# Reading a Nanobody Interface on a PqqD Family Protein

The surface covered by this nanobody combines a helical face with neighbouring strands and loops, offering hydrophobic side chains, polar groups and exposed backbone. It belongs to our target, a PqqD family protein of the HPr-rel-A system from Bowdeniella. All structures and outcomes here are computational predictions, not measurements.

Target sequence: MDRKYSALPWASEFDGSTLWVAPLPQGPVLQLDGVAPSILQVLSESPEPLNVNELIDSLEGAGLPVPEEAHDQVRAFLESAVTYEIVAVTAAG

Starting nanobody: QVQLVESGGGLVQAGGSLRLSCAASGLLSSIKAMGWFRQAPGKEREFVAAIINDFMIEYADSVKGRFTISRDNSKNTQYLQMNSLKPEDTAVYYCAASRSLLVRNPSDYNYWGQGTQVTVSS

In silico complex, binder last:
Amino acid sequence: MDRKYSALPWASEFDGSTLWVAPLPQGPVLQLDGVAPSILQVLSESPEPLNVNELIDSLEGAGLPVPEEAHDQVRAFLESAVTYEIVAVTAAG
Amino acid sequence: QVQLVESGGGLVQAGGSLRLSCAASGLLSSIKAMGWFRQAPGKEREFVAAIINDFMIEYADSVKGRFTISRDNSKNTQYLQMNSLKPEDTAVYYCAASRSLLVRNPSDYNYWGQGTQVTVSS
């Protein structure tokens, strides 16, 4: 029903301009663009799993505006991050 | 239905650069990933790079650091910038689109372009 998201263990490397991540203990090395690094940072620092609205609120509270037309992109990133095992999803309840 | 049209291929000397374009049209709302494959004569199509839901990018090890994939959503066009080209990069390059989030195998993709020839001379 209401989905909540949390960070899974991942390895990262920043090469001065680009963030690279890989799920642990294994998986592909992925470049993250746009707001994706900030999403992972918010999730990794959160003591609780967050739903999409809570995540967007946290991003905006950190100075990263997420206009309405970008909400679907945040949801799409979360879906891909779950598939690649860098984010976990749970049903609320 | 989705249509993909590649452009930008050609002949280039080793060490040179080319930029491939893939223009997409049709029912694009179902597409979750777009990528590039290449096929040298007598070989199977091999994965080059893909963008997954606009924010995650995967590269084949053989092109990482030399090739850059990007997308302009206002034009429904993705690009493959190919730098430091080697004769081993000679192939027909195909743009592909997937309704799934998996990108490494040709079978993950539902739609393919016609291909564009890239030839790298030594």
């Amino acid at each position: 029903m209401d989905r909540k998201y949390s960070a899974l263990p991942w390895a990262s490397e920043f090469d001065g301009s680009t963030l690279w991540v890989a799920p642990l203990p294994q998986g592909p090395v992925l470049q993250l663009d746009g707001v994706a690094p900030s999403i992972l940072q918010v999730l990794s620092e959160s003591p609780e799993p967050l739903n999409v609205n809570e995540l967007i609120d946290s991003l905006e509270g950190a100075g990263l505006p997420v206009p309405e037309e970008a909400h679907d992109q945040v949801r799409a990133f979360l879906e891909s991050a779950v598939t690649y095992e860098i984010v976990a999803v749970t049903a609320a309840g | 239905q989705v249509q993909l049209v590649e452009s930008g291929g050609g002949l280039v000397q080793a060490g040179g650069s080319l930029r491939l374009s893939c223009a997409a049209s049709g029912l694009l709302s179902s597409i979750k990933a777009m990528g590039w494959f290449r096929q040298a004569p007598g070989k199977e199509r091999e994965f080059v790079a893909a963008i997954i839901n606009d924010f995650m990018i995967e590269y084949a090890d053989s092109v990482k650091g030399r090739f850059t994939i990007s997308r302009d959503n206002s034009k429904n066009t993705q690009y493959l910038q190919m730098n430091s080209l080697k004769p081993e990069d000679t192939a027909v390059y195909y743009c592909a689109a997937s309704r799934s989030l998996l990108v490494r195998n040709p079978s993950d993709y539902n739609y393919w372009g016609q291909g564009t020839q890239v030839t790298v001379s030594s």

Numbering runs sequentially along each chain, without an antibody scheme. Each candidate makes one replacement in the baseline, the best design so far.

## 1. N53→L

Problem: Could N53→L in CDR2 give the binder a tighter hold on the target?

Solution: No, the predicted hold is far looser. Binder N53 rests against target A76 and hydrogen-bonds to its backbone. Leucine's side chain cannot make that bond, which may explain why the candidate finds no reliable pose.

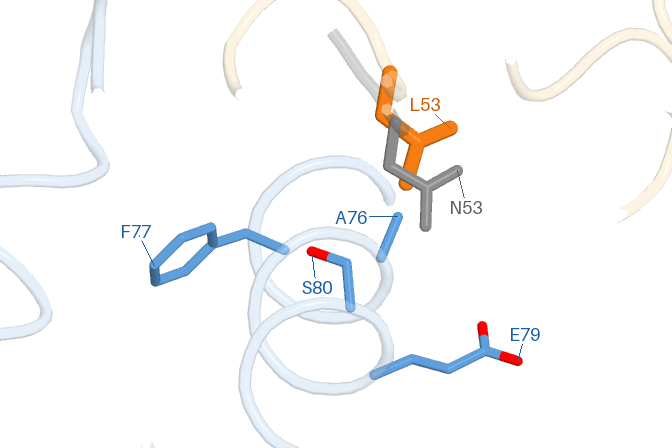
N53→L beside target A76, F77, E79 and S80, with the old side chain gray, the new one orange and target residues blue. These views use one predicted model apiece and draw its polar contacts as dashes; the text goes by what most predictions agree on, which may be fewer bonds.

## 2. L101→I

Problem: Predict the consequence of L101→I in CDR3 for target engagement.

Solution: Probably weaker engagement. Both isomers lie against target E79, S80 and T83, with a backbone hydrogen bond to Y84, but binder M56 loses touch with target L32. Isoleucine branches closer to the backbone and may fit less comfortably.

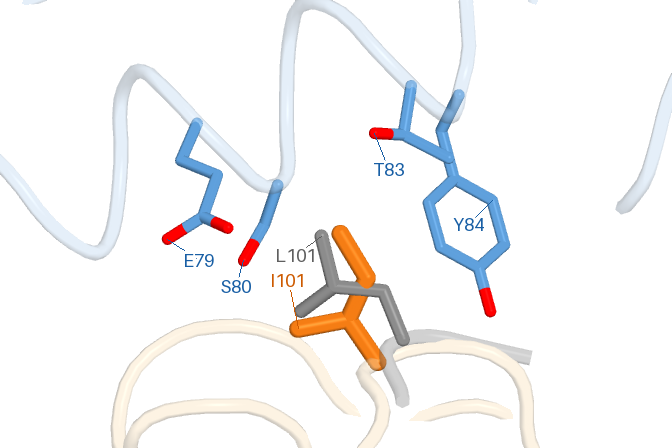
L101→I beside target E79, S80, T83 and Y84.

## 3. Y59→R

Problem: Had the binder carried Y59→R in CDR2, would it hold the target more firmly?

Solution: No, less firmly, according to the prediction. Both side chains touch target W20, but flexible, charged arginine may be a poorer partner for this hydrophobic ring.

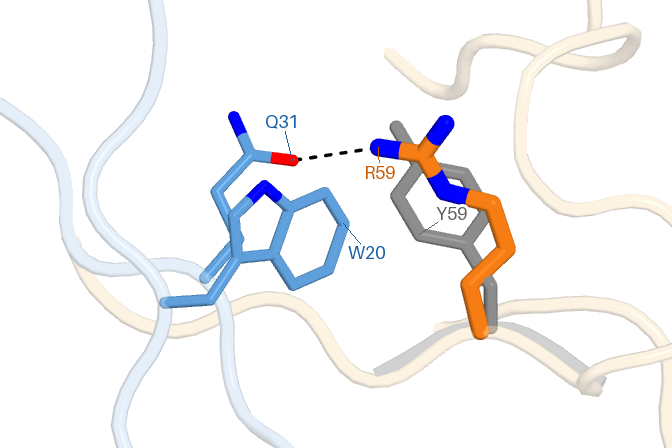
Y59→R beside target W20 and Q31.

## 4. L101→T

Problem: Could L101→T tighten the binder's hold?

Solution: No, the modelled hold loosens. Threonine keeps the backbone bond to target Y84 and the contact with S80, but no longer covers E79 or T83. Binder framework residue K64 also leaves target W20. Threonine shares isoleucine's early branch and is smaller, so it seems to fill the site poorly.

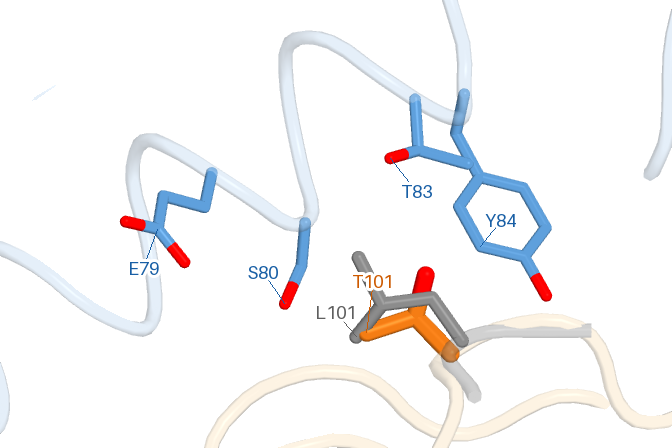
L101→T beside target E79, S80, T83 and Y84.

## 5. L102→R

Problem: What does L102→R in CDR3 mean for target engagement?

Solution: Probably little change. Leucine only grazes target T83 and Y84, whereas arginine hydrogen-bonds to the backbone of T83. A bond at the rim may barely repay the cost of displacing water and restraining a long side chain. The baseline keeps leucine.

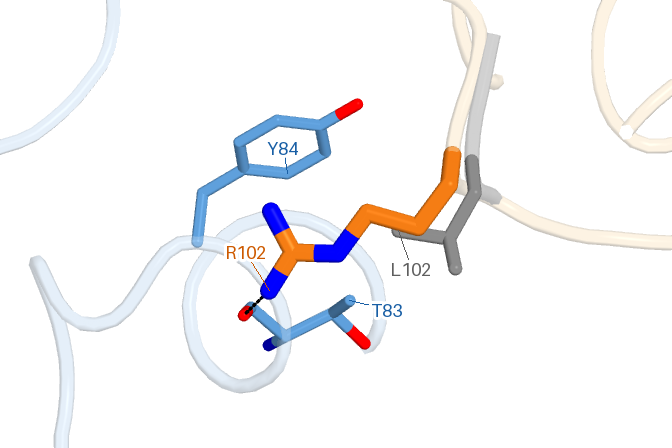
L102→R beside target T83 and Y84.

## 6. M56→Q

Problem: With M56→Q in CDR2, would the binder hold on more firmly?

Solution: No, far less firmly in the prediction. Methionine nestles among target L30, L32, F77, S80 and Y84, and with glutamine no dependable binding arrangement emerges. The lengths are similar, so the likely difficulty is burying a polar amide in largely hydrophobic surroundings.

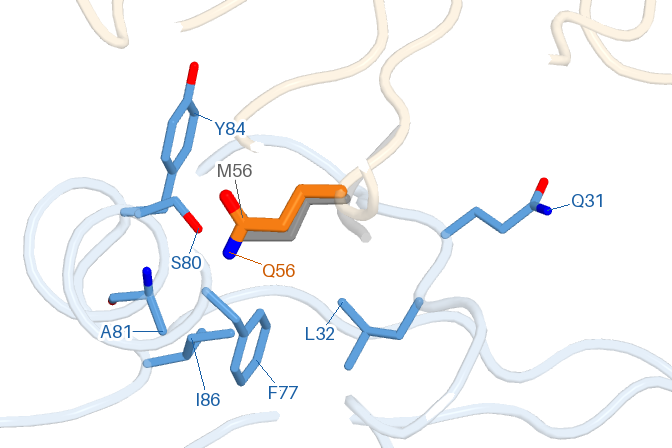
M56→Q, laid onto the earlier design's pose, among target L32, F77, S80, A81 and Y84.

## 7. I57→S

Problem: Could I57→S in CDR2 produce a tighter hold?

Solution: No, the predicted hold stays similar. Serine gives up isoleucine's packing against target Q31 but preserves the hydrogen bond between their backbones. That bond may matter more than the side chain. Isoleucine stays in the baseline.

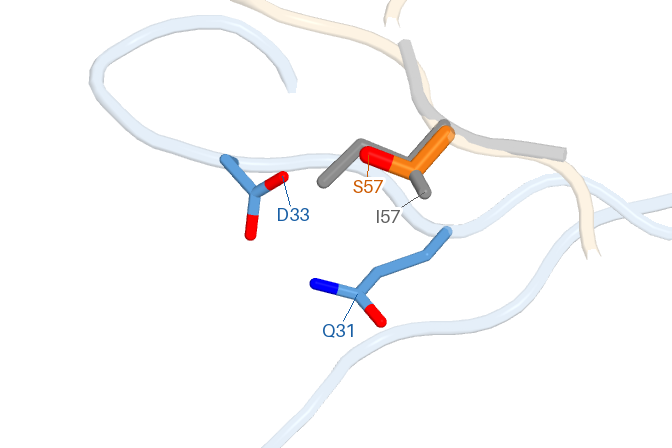
I57→S beside target Q31 and D33.

## 8. Y59→M

Problem: Predict how Y59→M affects target engagement.

Solution: Probably no real change. Methionine takes over tyrosine's contact with target W20, suggesting that a long hydrophobic side chain can stand in for the ring. Elsewhere, binder D54 gains a hydrogen bond to target Q73, while binder F55 and M56 reach target D33 and A81, respectively. These bring no net benefit, and tyrosine stays.

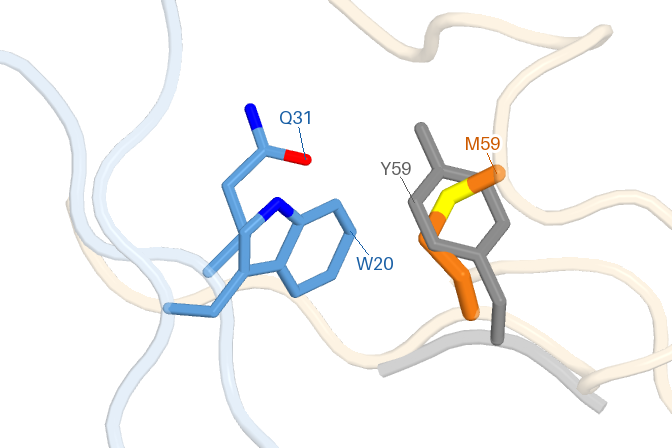
Y59→M beside target W20 and Q31.

## 9. N53→E

Problem: Had the binder carried N53→E, would its grip be firmer?

Solution: No, the computed grip is less firm. Asparagine's contacts with target A76 disappear, and glutamate puts a negative charge near target E79. Repulsion probably compounds the loss of a hydrogen-bond donor.

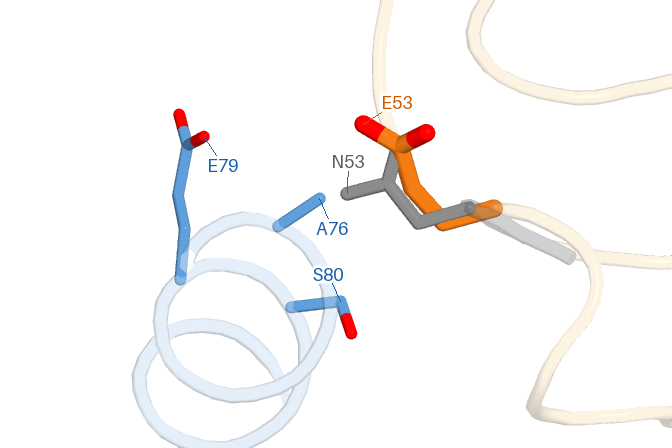
N53→E beside target A76, E79 and S80.

## 10. Y59→W

Problem: Could Y59→W give the binder a tighter hold?

Solution: Yes, a tighter hold is predicted. Tryptophan maintains the contact with target W20 and adds a hydrogen bond to Q31. Its broad ring and NH group seem to suit both neighbours. Binder D54 also bonds to target Q73, although that brought no net gain alongside methionine. W59 enters the baseline.

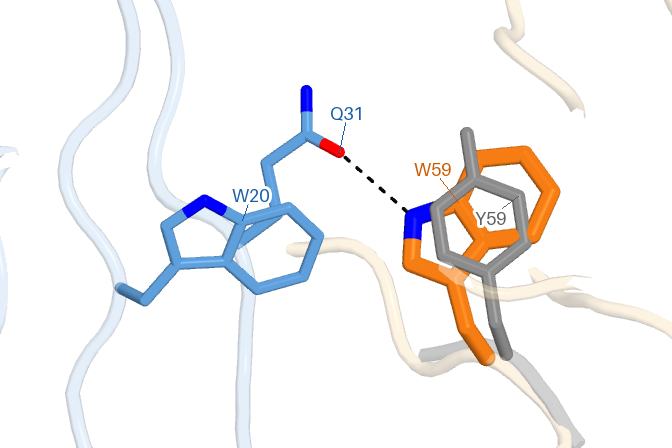
Y59→W beside target W20 and Q31.

## 11. W59→V

Problem: What follows for target engagement from W59→V?

Solution: Probably weaker engagement. Valine scarcely reaches target W20 or Q31, giving up tryptophan's packing and hydrogen bond. Hydrophobicity apparently needs enough reach to be useful here.

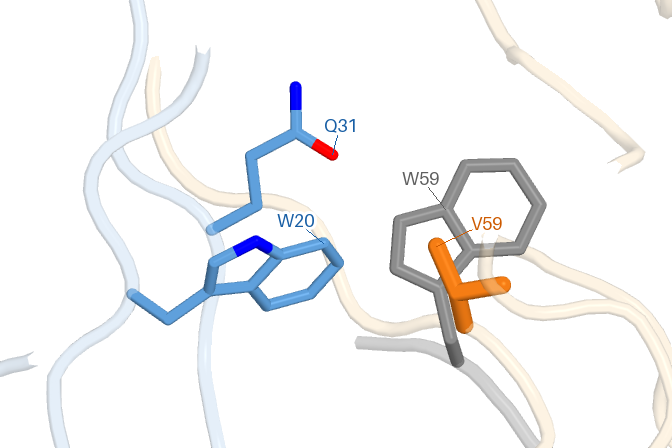
W59→V beside target W20 and Q31.

## 12. E58→Q

Problem: With E58→Q in CDR2, would the binder hold on more firmly?

Solution: Yes, more firmly in the model. Glutamine retains the contacts with target P28 and L30, and now also touches and hydrogen-bonds to Y84. A neutral amide is probably easier to bury here than a carboxylate. Although binder M56 loses contact with target F77, this candidate becomes the baseline.

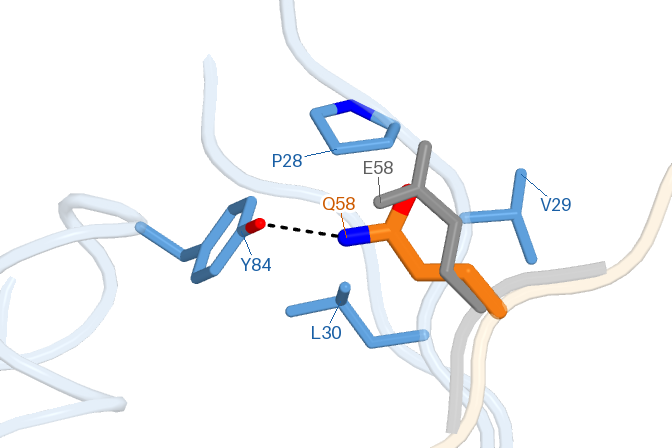
E58→Q beside target P28, V29, L30 and Y84.

## 13. F55→P

Problem: Could F55→P in CDR2 tighten the hold?

Solution: No, the expected hold is far looser. Phenylalanine lies against target G34, V35, Q73 and F77, while its backbone hydrogen-bonds to that of D33. Proline removes the aromatic ring, lacks a backbone NH and constrains the loop. Any of these could explain why the candidate has no convincing pose.

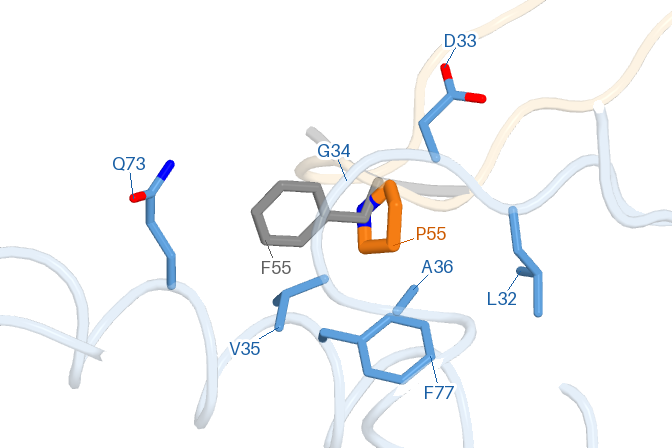
F55→P, laid onto the earlier design's pose, near target D33, G34, V35, Q73 and F77.

## 14. L101→I

Problem: Predict the consequence of L101→I now that the baseline carries Q58 and W59.

Solution: Probably much weaker engagement. Isoleucine again preserves the contacts with target E79, S80, T83 and Y84, and binder M56 even regains target F77. The contacts do not explain so large a drop.

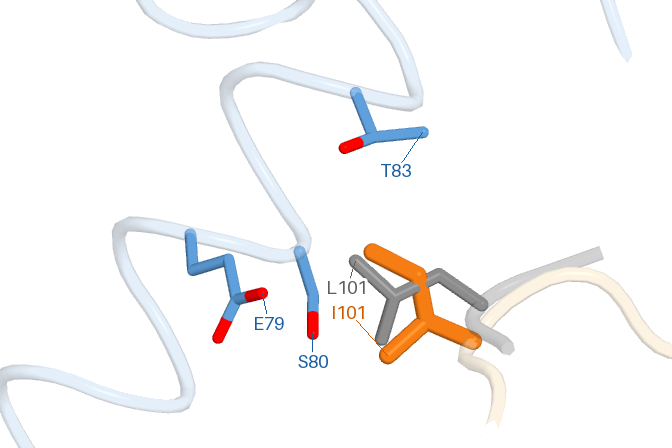
L101→I beside target E79, S80 and T83.

## 15. D54→V

Problem: Had the binder carried D54→V in CDR2, would it hold the target more firmly?

Solution: Yes, the prediction is a firmer hold. Valine trades aspartate's hydrogen bond to target Q73 for packing against it. Meanwhile, binder N53 gains a hydrogen bond to target E79, and binder F55 adds contacts with target D33 and A36. Removing the charge may let the loop settle more closely. V54 joins the baseline.

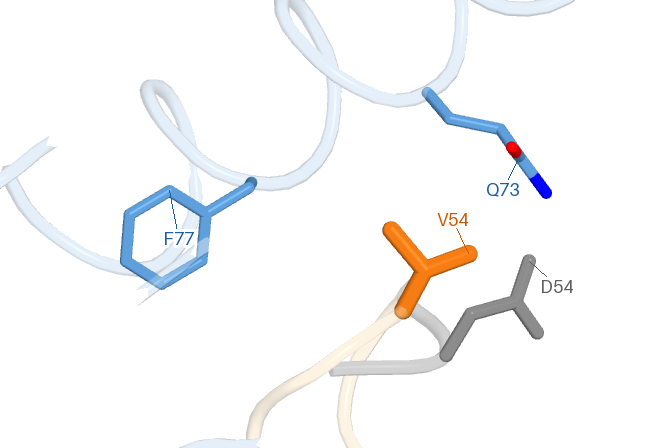
D54→V beside target Q73 and F77.

## 16. N53→T

Problem: Could N53→T give the binder a tighter hold?

Solution: No, the modelled hold is looser. Threonine still touches target A76 but loses asparagine's hydrogen bonds to the A76 backbone, E79 and S80. Binder Q58 picks up packing against target Y84, apparently too little to compensate. As with leucine and glutamate, the likely cost is losing a well-placed amide.

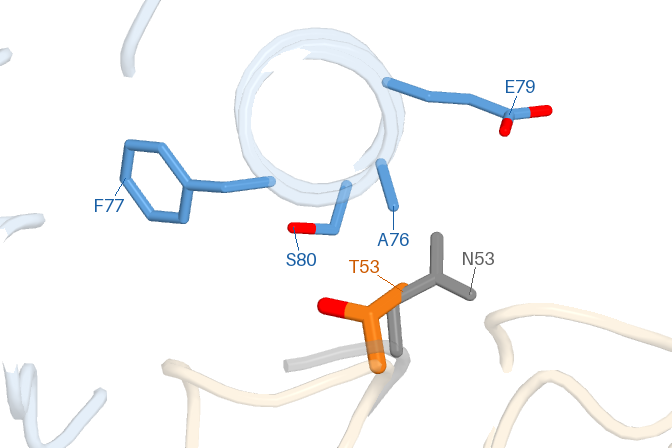
N53→T beside target A76, F77, E79 and S80.

## What this target wants from a binder

The best design carries Y59→W, E58→Q and D54→V. It has a confidently modelled interface and is predicted to bind far better than the starting nanobody.

Final nanobody: QVQLVESGGGLVQAGGSLRLSCAASGLLSSIKAMGWFRQAPGKEREFVAAIINVFMIQWADSVKGRFTISRDNSKNTQYLQMNSLKPEDTAVYYCAASRSLLVRNPSDYNYWGQGTQVTVSS

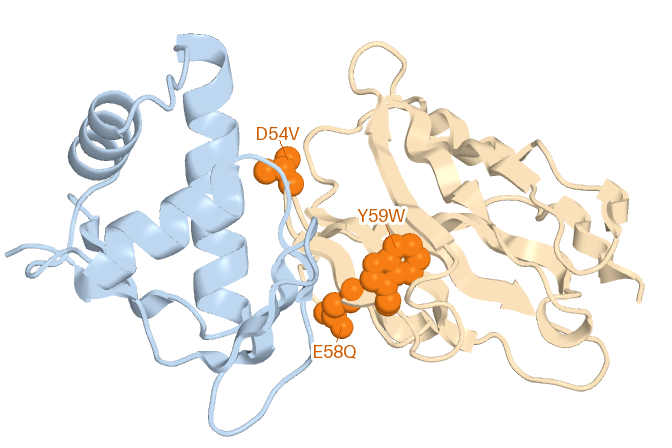
The final complex, with the target pale blue, the binder pale orange and side chains that differ from the start as orange spheres.

CDR2 carries most of the interface. The predictions favor hydrophobic side chains at its centre: F55 against target G34, V35, A36 and F77, and M56 among target L30, L32 and Y84. Binder positions 55 and 57 also bond backbone to backbone with target D33 and Q31, and position 57 tolerates a small side chain.

Around that centre, they favor asparagine at binder position 53 for hydrogen bonds to the target helix, valine at 54 against target Q73, neutral glutamine at 58 beside target Y84, and tryptophan at 59 spanning target W20 and Q31. In CDR3, leucine is preferred at 101, while 102 accepts leucine or arginine. Binder K32 forms a salt bridge with target E79, I52 touches target Y84 and K64 touches target W20, but none of these is varied.

The predictions argue against acidic side chains at binder positions 53, 54 and 58, losing the amide at 53, proline at 55, a polar amide at 56, arginine or a short side chain at 59, and early branching at 101.